# Nanobody swaps at a surface of a Mut7-C RNAse domain-containing protein

The nanobody covers a patch of its target where the end of a helix meets strands and neighboring loops, bringing aromatic and aliphatic side chains together with charged and polar ones. The target is a Mut7-C RNAse domain-containing protein from Poribacteria bacterium. Every structure and binding outcome described here is computed rather than measured.

Target sequence: MLGASDPKFLADENVGKLGRWLRILGYDVAYQSPALDAQLALKALRENRIILTRDREFVERRMVERYLLLASQDPIEQLKQVIQTFHLKLDRNSFFTRCLDCNTAIESVPKAEVQSVVPDYVYRTQDQFHRCPTCNKLFWAGSHTTNFQDWLKRVNGT

Starting nanobody: QVQLVESGGGLVQTGGSLRLSCAASGRTSSIFAMGWFRQAPGKEREFVSSILGYSDSTFYANSVKGRFTISRDNAKNTVYLQMNSLKAEDTAVYYCAAQTVARPDQRKESDYNYWGQGTQVTVSS

Modelled complex:
Amino acid sequence: MLGASDPKFLADENVGKLGRWLRILGYDVAYQSPALDAQLALKALRENRIILTRDREFVERRMVERYLLLASQDPIEQLKQVIQTFHLKLDRNSFFTRCLDCNTAIESVPKAEVQSVVPDYVYRTQDQFHRCPTCNKLFWAGSHTTNFQDWLKRVNGT
Amino acid sequence: QVQLVESGGGLVQTGGSLRLSCAASGRTSSIFAMGWFRQAPGKEREFVSSILGYSDSTFYANSVKGRFTISRDNAKNTVYLQMNSLKAEDTAVYYCAAQTVARPDQRKESDYNYWGQGTQVTVSS
Repeated sequence: MLGASDPKFLADENVGKLGRWLRILGYDVAYQSPALDAQLALKALRENRIILTRDREFVERRMVERYLLLASQDPIEQLKQVIQTFHLKLDRNSFFTRCLDCNTAIESVPKAEVQSVVPDYVYRTQDQFHRCPTCNKLFWAGSHTTNFQDWLKRVNGT
Repeated sequence: QVQLVESGGGLVQTGGSLRLSCAASGRTSSIFAMGWFRQAPGKEREFVSSILGYSDSTFYANSVKGRFTISRDNAKNTVYLQMNSLKAEDTAVYYCAAQTVARPDQRKESDYNYWGQGTQVTVSS
């Protein structure tokens, strides 16, 4: 039986956009490409991850015990399926807490430290900044906001 | 393969309590949810309660909400149904079920692919 913590996922190469979107919501999603199916299955087992894939042959492997076969090729429909299937919470406090590229929790950065590296109007209008300790990418509230609210409405089934 | 064995059924008076157990064995790490269904004589089997394996989320039929509590012990691969304030209409065979293919509806009988043999619960006045 799975543990009592937030689920962790592994996205195979065919659903990489889904994996990035789950990271936007704050979920831990491993992604490795290229990789052998056996390597992915072992990683998912060792790290207690649910495999997200469209590949039926992959999930027939004996080592693959926890998975979701995604019904659609459309990443929005895939994300809806994941949210509904695992009853994921869309907690605004968890959004943008994880690097989209590195799967690393992003860290708060003092505003003064980013003055020279963000656009001037961003520095004047934003108070909170975060940085990925792995790739050093910077994040702030407005960096995805215009498309994100519409995206969130589509994901919530509206 | 997953095997489910229920225990704890029996005869109890109205207002009494029983605790059902469901022990899982085999490929238990593949279980996404475990639940309880019941079937009274002459009726269709109905959802009672379920618990997710990857979180502490629980689900209850309206008829048992507040009286029944589902819980699990991961170390024993066992799910429990604590039944309090029992009523005559709770008389049924109680079945443990497991879902090893993830589905969004935890109340839907057809999404559970492993089943126990059932344990009789009889509530008398």

Residues are numbered sequentially along each chain, without an antibody numbering scheme. In the starting model, F32 of the binder's CDR1 loop lies against target I50, R66, Y67 and F86, while binder R27, S29 and S30 gather around target E65. Y54 in CDR2 and A102 in CDR3 also meet target F86. Other binder residues contact target Q84, H87 and the target's N terminus. Each round makes one swap in the reference, the best design so far, which is initially the starting nanobody.

Round 1. Y54G, in CDR2, is predicted to weaken binding. In the reference, the tyrosine rests against target P7 and F86 and forms a hydrogen bond to the F86 backbone. Glycine has neither the ring nor the hydroxyl, which probably accounts for the loss. The variant cannot be placed on the target with confidence, so its own contacts are unknown.

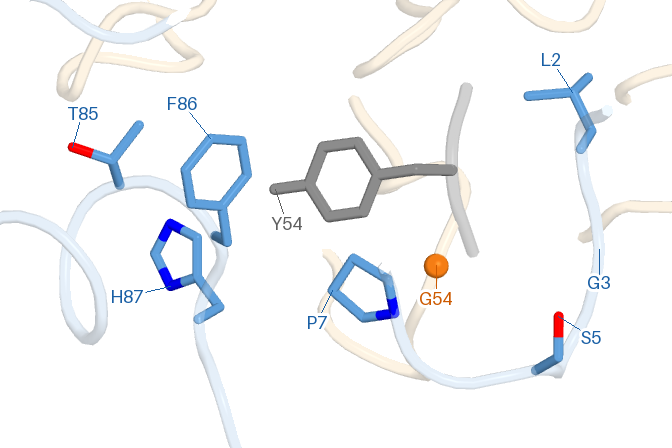
Y54G beside target P7, F86 and H87, with the old side chain in gray, the new one in orange and target residues in blue. These views use one predicted model apiece and draw its polar contacts as dashes; the description keeps to bonds found in a majority of the models.

Round 2. The calculation disfavors A102L, in CDR3. The alanine's methyl group sits against target F86, and the leucine variant yields no reliable pose. Leucine offers more nonpolar surface, but that helps only where there is room, and the space beside this target ring may be too tight.

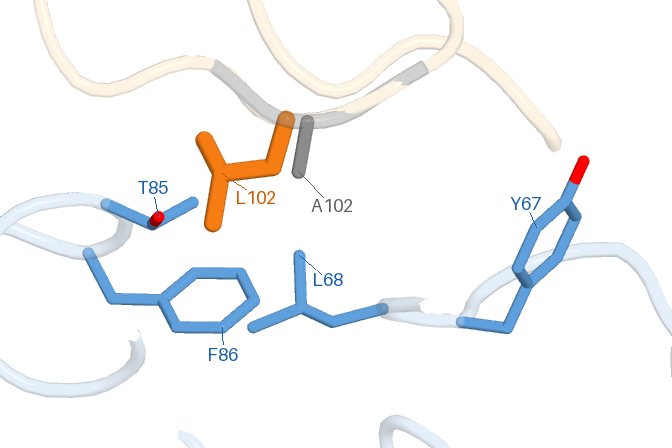
A102L laid onto the earlier design's pose, with target Y67, L68, T85 and F86.

Round 3. S29E, in CDR1, is predicted to diminish binding. The serine forms a hydrogen bond to target E65, so the swap would put one negative charge next to another. Repulsion and added bulk are both plausible causes, although the variant's placement is too uncertain to show either.

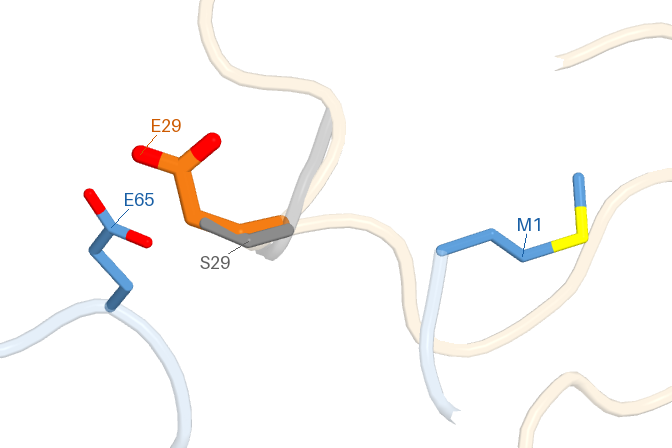
S29E superimposed on the earlier design's pose, near target M1 and E65.

Round 4. Swapping in tyrosine with V101Y, in CDR3, is predicted to weaken binding. The valine has no persistent contact with the target, and the variant settles into no dependable pose. The contacts therefore do not explain the result.

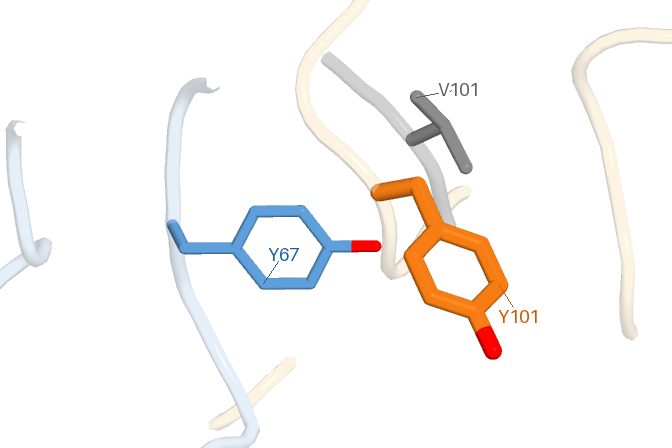
V101Y shown with target Y67.

Round 5. R27H, in CDR1, is disfavored by the calculation. The arginine lies along target E65, forms a salt bridge with it and donates a hydrogen bond to the backbone of target R62. Histidine is shorter and mostly uncharged, so it is unlikely to reproduce this arrangement. No trustworthy model of the new complex emerges.

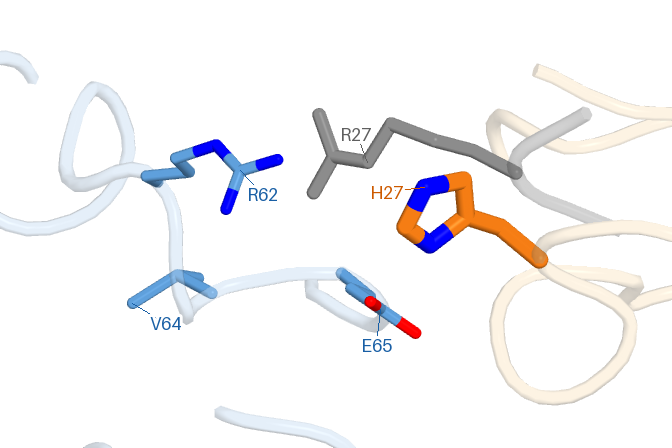
R27H with target R62, V64 and E65.

Round 6. The CDR1 swap I31V is predicted to diminish binding. The isoleucine only grazes target M1 and L2, yet removing one carbon leaves the binder without a well-defined position on the target. Such light contacts offer no clear explanation.

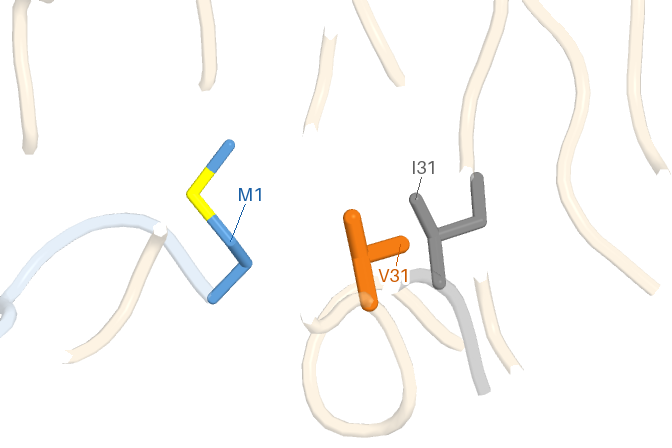
I31V next to target M1.

Round 7. P104G, in CDR3, is predicted to weaken binding. The proline rests on target Q84, and its backbone forms a hydrogen bond to target H87. Glycine removes the ring and frees the backbone, which may cost both the packing and the loop shape that presents the hydrogen bond. The variant's pose is uncertain.

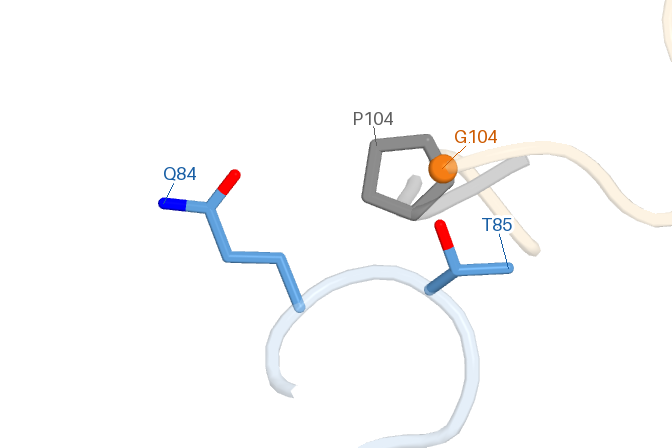
P104G alongside target Q84 and T85.

Round 8. The calculation disfavors S30N, in CDR1. The serine sits against target E65, and the larger amide of asparagine may fit that spot less easily. Without a reliable pose for the variant, this reading is tentative.

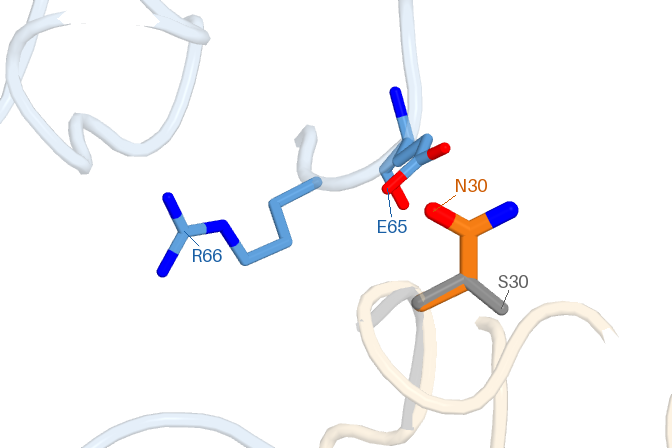
S30N laid onto the earlier design's pose, with target E65 and R66.

Round 9. Y54I, in CDR2, is predicted to diminish binding. Isoleucine keeps a nonpolar side chain where tyrosine meets target P7 and F86, but that side chain cannot hydrogen-bond to the F86 backbone. As with glycine, the complex is not confidently modelled. The two swaps suggest that the flat ring, its hydroxyl or both are needed. The starting nanobody remains the reference.

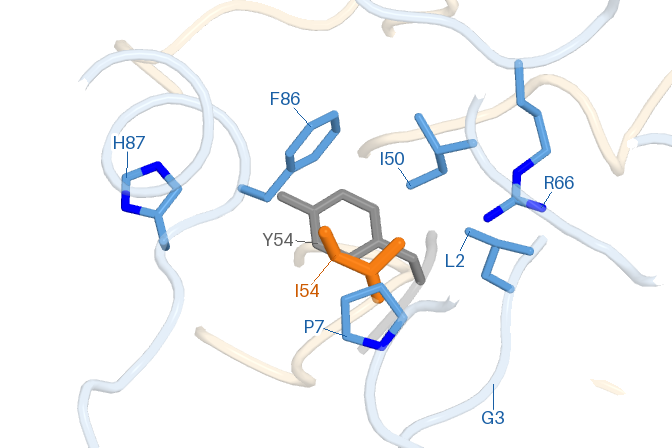
Y54I among target P7, I50, R66, F86 and H87.

Round 10. R103T, in CDR3, is predicted to strengthen binding greatly. Arginine and threonine both only brush target T85, so the local contacts do not explain the gain. Elsewhere, the backbones of binder S29 and I31 gain hydrogen bonds to target R66. The backbone hydrogen bonds from binder T28 to target M1 and from binder G53 to target G3 disappear, as does the packing of binder Q106 against target H87. Removing a long, charged side chain may let the whole nanobody seat differently. This variant becomes the reference.

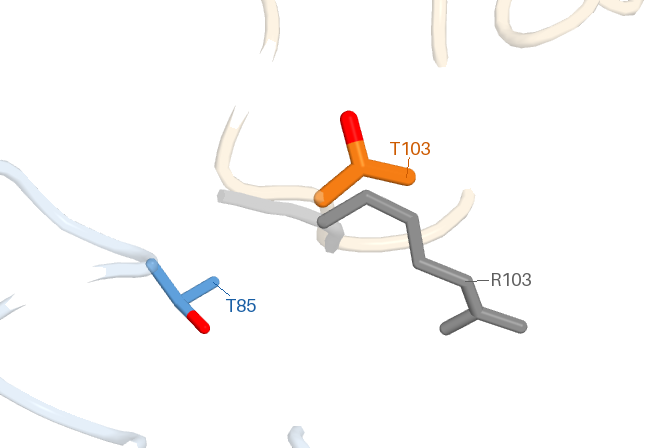
R103T beside target T85.

Round 11. G53S, in CDR2, is predicted to boost binding. The glycine has only marginal contact with target R66, whereas serine forms a hydrogen bond to it. The backbones of binder S29 and I31 lose their bonds to that arginine. A small hydroxyl is a suitable acceptor for a guanidinium group, and the exchange appears worthwhile. G53S is carried forward with R103T.

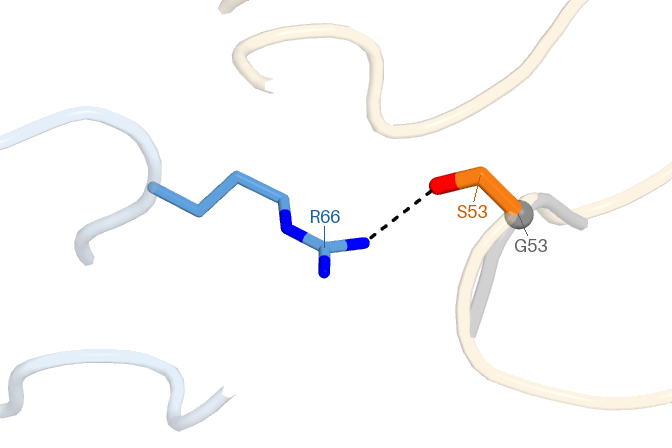
G53S with target R66.

Round 12. The calculation favors S29G, in CDR1. The serine lies against target E65 and hydrogen-bonds to it, while the glycine instead bonds through its backbone to target R66. Binder R27 also gives up its packing and salt bridge with target E65. Glycine's small size and flexibility may let the loop reach R66 again, and this seems to outweigh the lost E65 contacts. The reference now carries S29G, G53S and R103T.

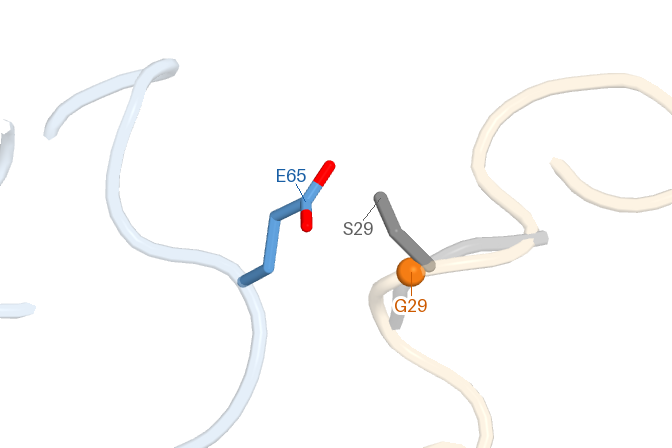
S29G near target E65.

Round 13. S53W, in CDR2, is predicted to weaken binding sharply. The serine's hydrogen bond to target R66 gives way to a glancing contact from tryptophan. Binder L52 gains packing against target H87, but binder Y54 loses its contact with target I50. The bulky indole probably displaces the loop as well as removing a polar partner for the arginine.

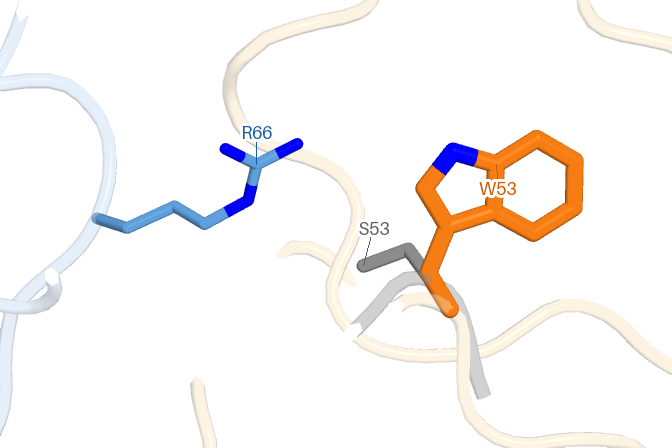
S53W beside target R66.

Round 14. F32H, in CDR1, is strongly disfavored by the calculation. Phenylalanine nestles among target I50, R66, Y67 and F86, and histidine retains only the F86 contact. The smaller, more polar ring apparently cannot fill this largely nonpolar site, so aromatic character alone seems insufficient.

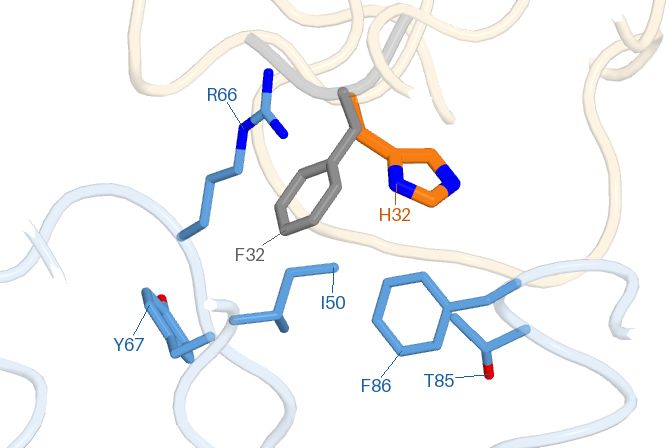
F32H among target I50, R66, Y67, T85 and F86.

Round 15. S57R, in CDR2, leaves predicted binding essentially unchanged. The serine makes no lasting contact with the target, and the arginine just skims target H87. This position seems peripheral enough to accept a long, charged side chain without benefiting from it. The swap is not kept.

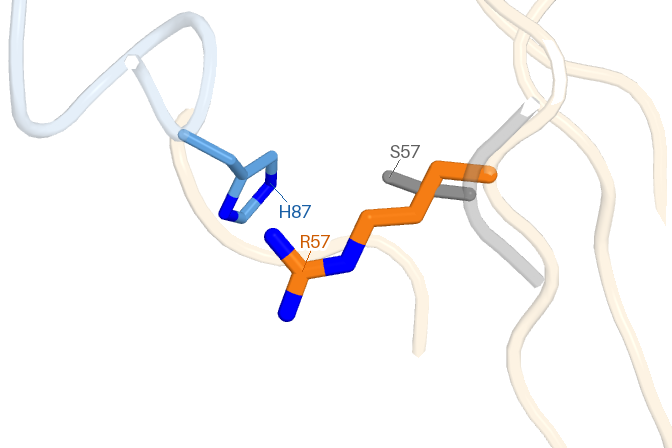
S57R shown with target H87.

Round 16. The CDR2 swap L52A is predicted to diminish binding. The leucine lightly touches target H87, while alanine makes no steady contact. Binder Q106 also loses the hydrogen bond it makes to H87 in the reference. New packing of binder R27 against target E65 and a hydrogen bond from binder D56 to target S5 do not compensate. Leucine may help to position the binder side chains around H87.

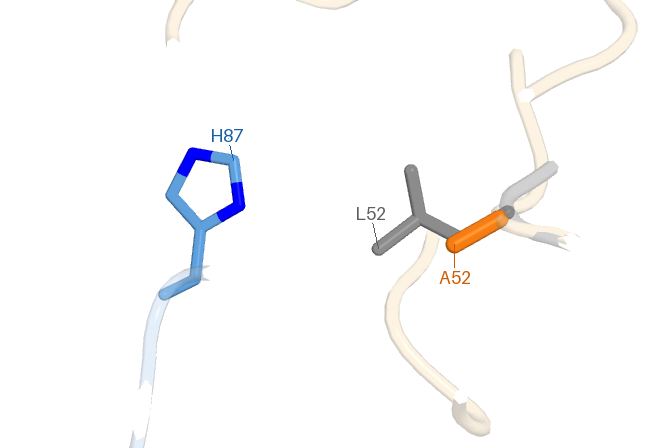
L52A next to target H87.

Round 17. G29N, in CDR1, is predicted to weaken binding. The glycine's backbone hydrogen bond to target R66 is lost. Asparagine instead lies against target E65 and hydrogen-bonds to it, and binder S30 also comes to rest on E65. This largely reverses the exchange of round 12. Serine, glutamate and asparagine at this position all fit the inference that the loop does best with no side chain here.

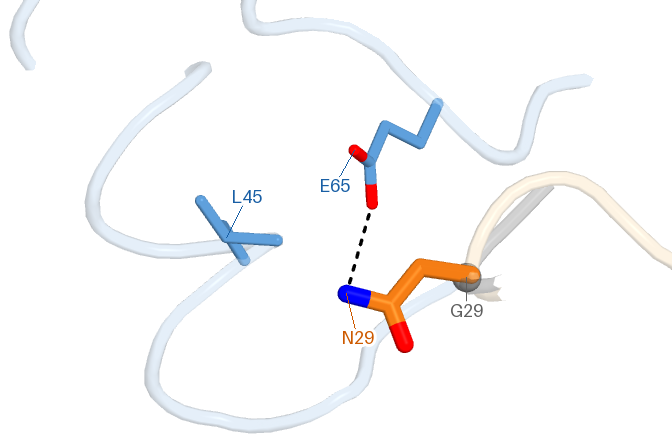
G29N with target L45 and E65.

Round 18. S30N, now made in the CDR1 of the current reference, is disfavored by the calculation. The serine has only faint contact with target E65 and R66, while asparagine presses against E65. The outcome agrees with round 8 despite the changed background, suggesting a preference for the smaller residue. Once again, added contact with E65 accompanies weaker predicted binding.

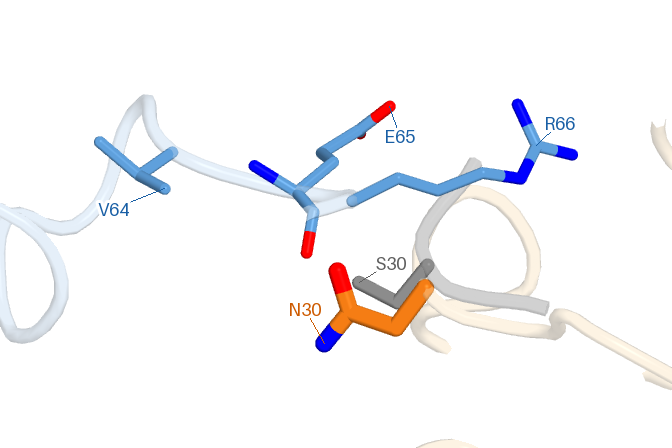
S30N alongside target V64, E65 and R66.

The best design overall is that of round 12, which carries S29G, G53S and R103T. It is predicted to bind far more strongly than the starting nanobody, and its interface is modelled with confidence.

Final nanobody: QVQLVESGGGLVQTGGSLRLSCAASGRTGSIFAMGWFRQAPGKEREFVSSILSYSDSTFYANSVKGRFTISRDNAKNTVYLQMNSLKAEDTAVYYCAAQTVATPDQRKESDYNYWGQGTQVTVSS

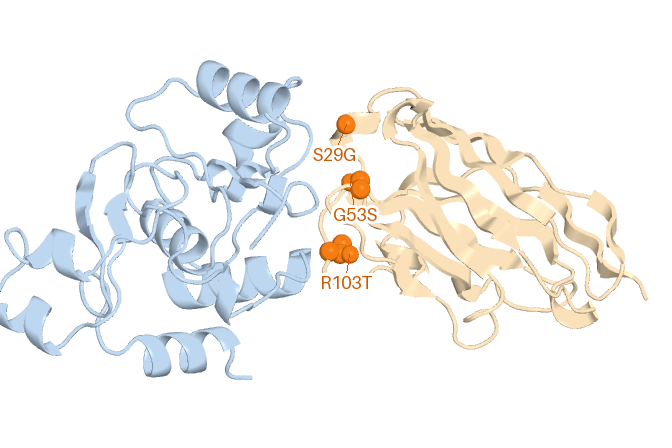
The whole final complex, with the target in pale blue, the binder in pale orange and the side chains that differ from the start as orange spheres.

The predictions favor a binder that surrounds target F86 with closely fitted nonpolar groups. Binder F32 spans target I50, R66, Y67 and F86, binder Y54 covers target P7, I50 and F86, and binder A102 adds a small contact with the same ring. The calculation disfavors a more polar ring at binder position 32, loss of the tyrosine at 54 and the bulk of leucine at 102.

Around this core, the predictions favor hydrogen bonds to target R66 from small residues, namely glycine at binder position 29 and serine at 53. Binder R27 reaches the backbone of target R62 and V64, and arginine is preferred there to histidine. At target H87, binder F59 supplies packing, while Q106 and the backbone of P104 supply hydrogen bonds, possibly supported by L52. Proline at 104 and leucine at 52 are both preferred to the smaller replacements tried, whereas F59 and Q106 are untested. Threonine is strongly favored over arginine at binder position 103, although it hardly contacts the target.

The predictions argue against a bulky residue at binder position 53, an acidic one at 29, and asparagine at 29 or 30, where extra contact with target E65 brings no benefit. They also favor keeping binder I31 and V101 over the replacements tried, so a residue with little target contact cannot be assumed free to change.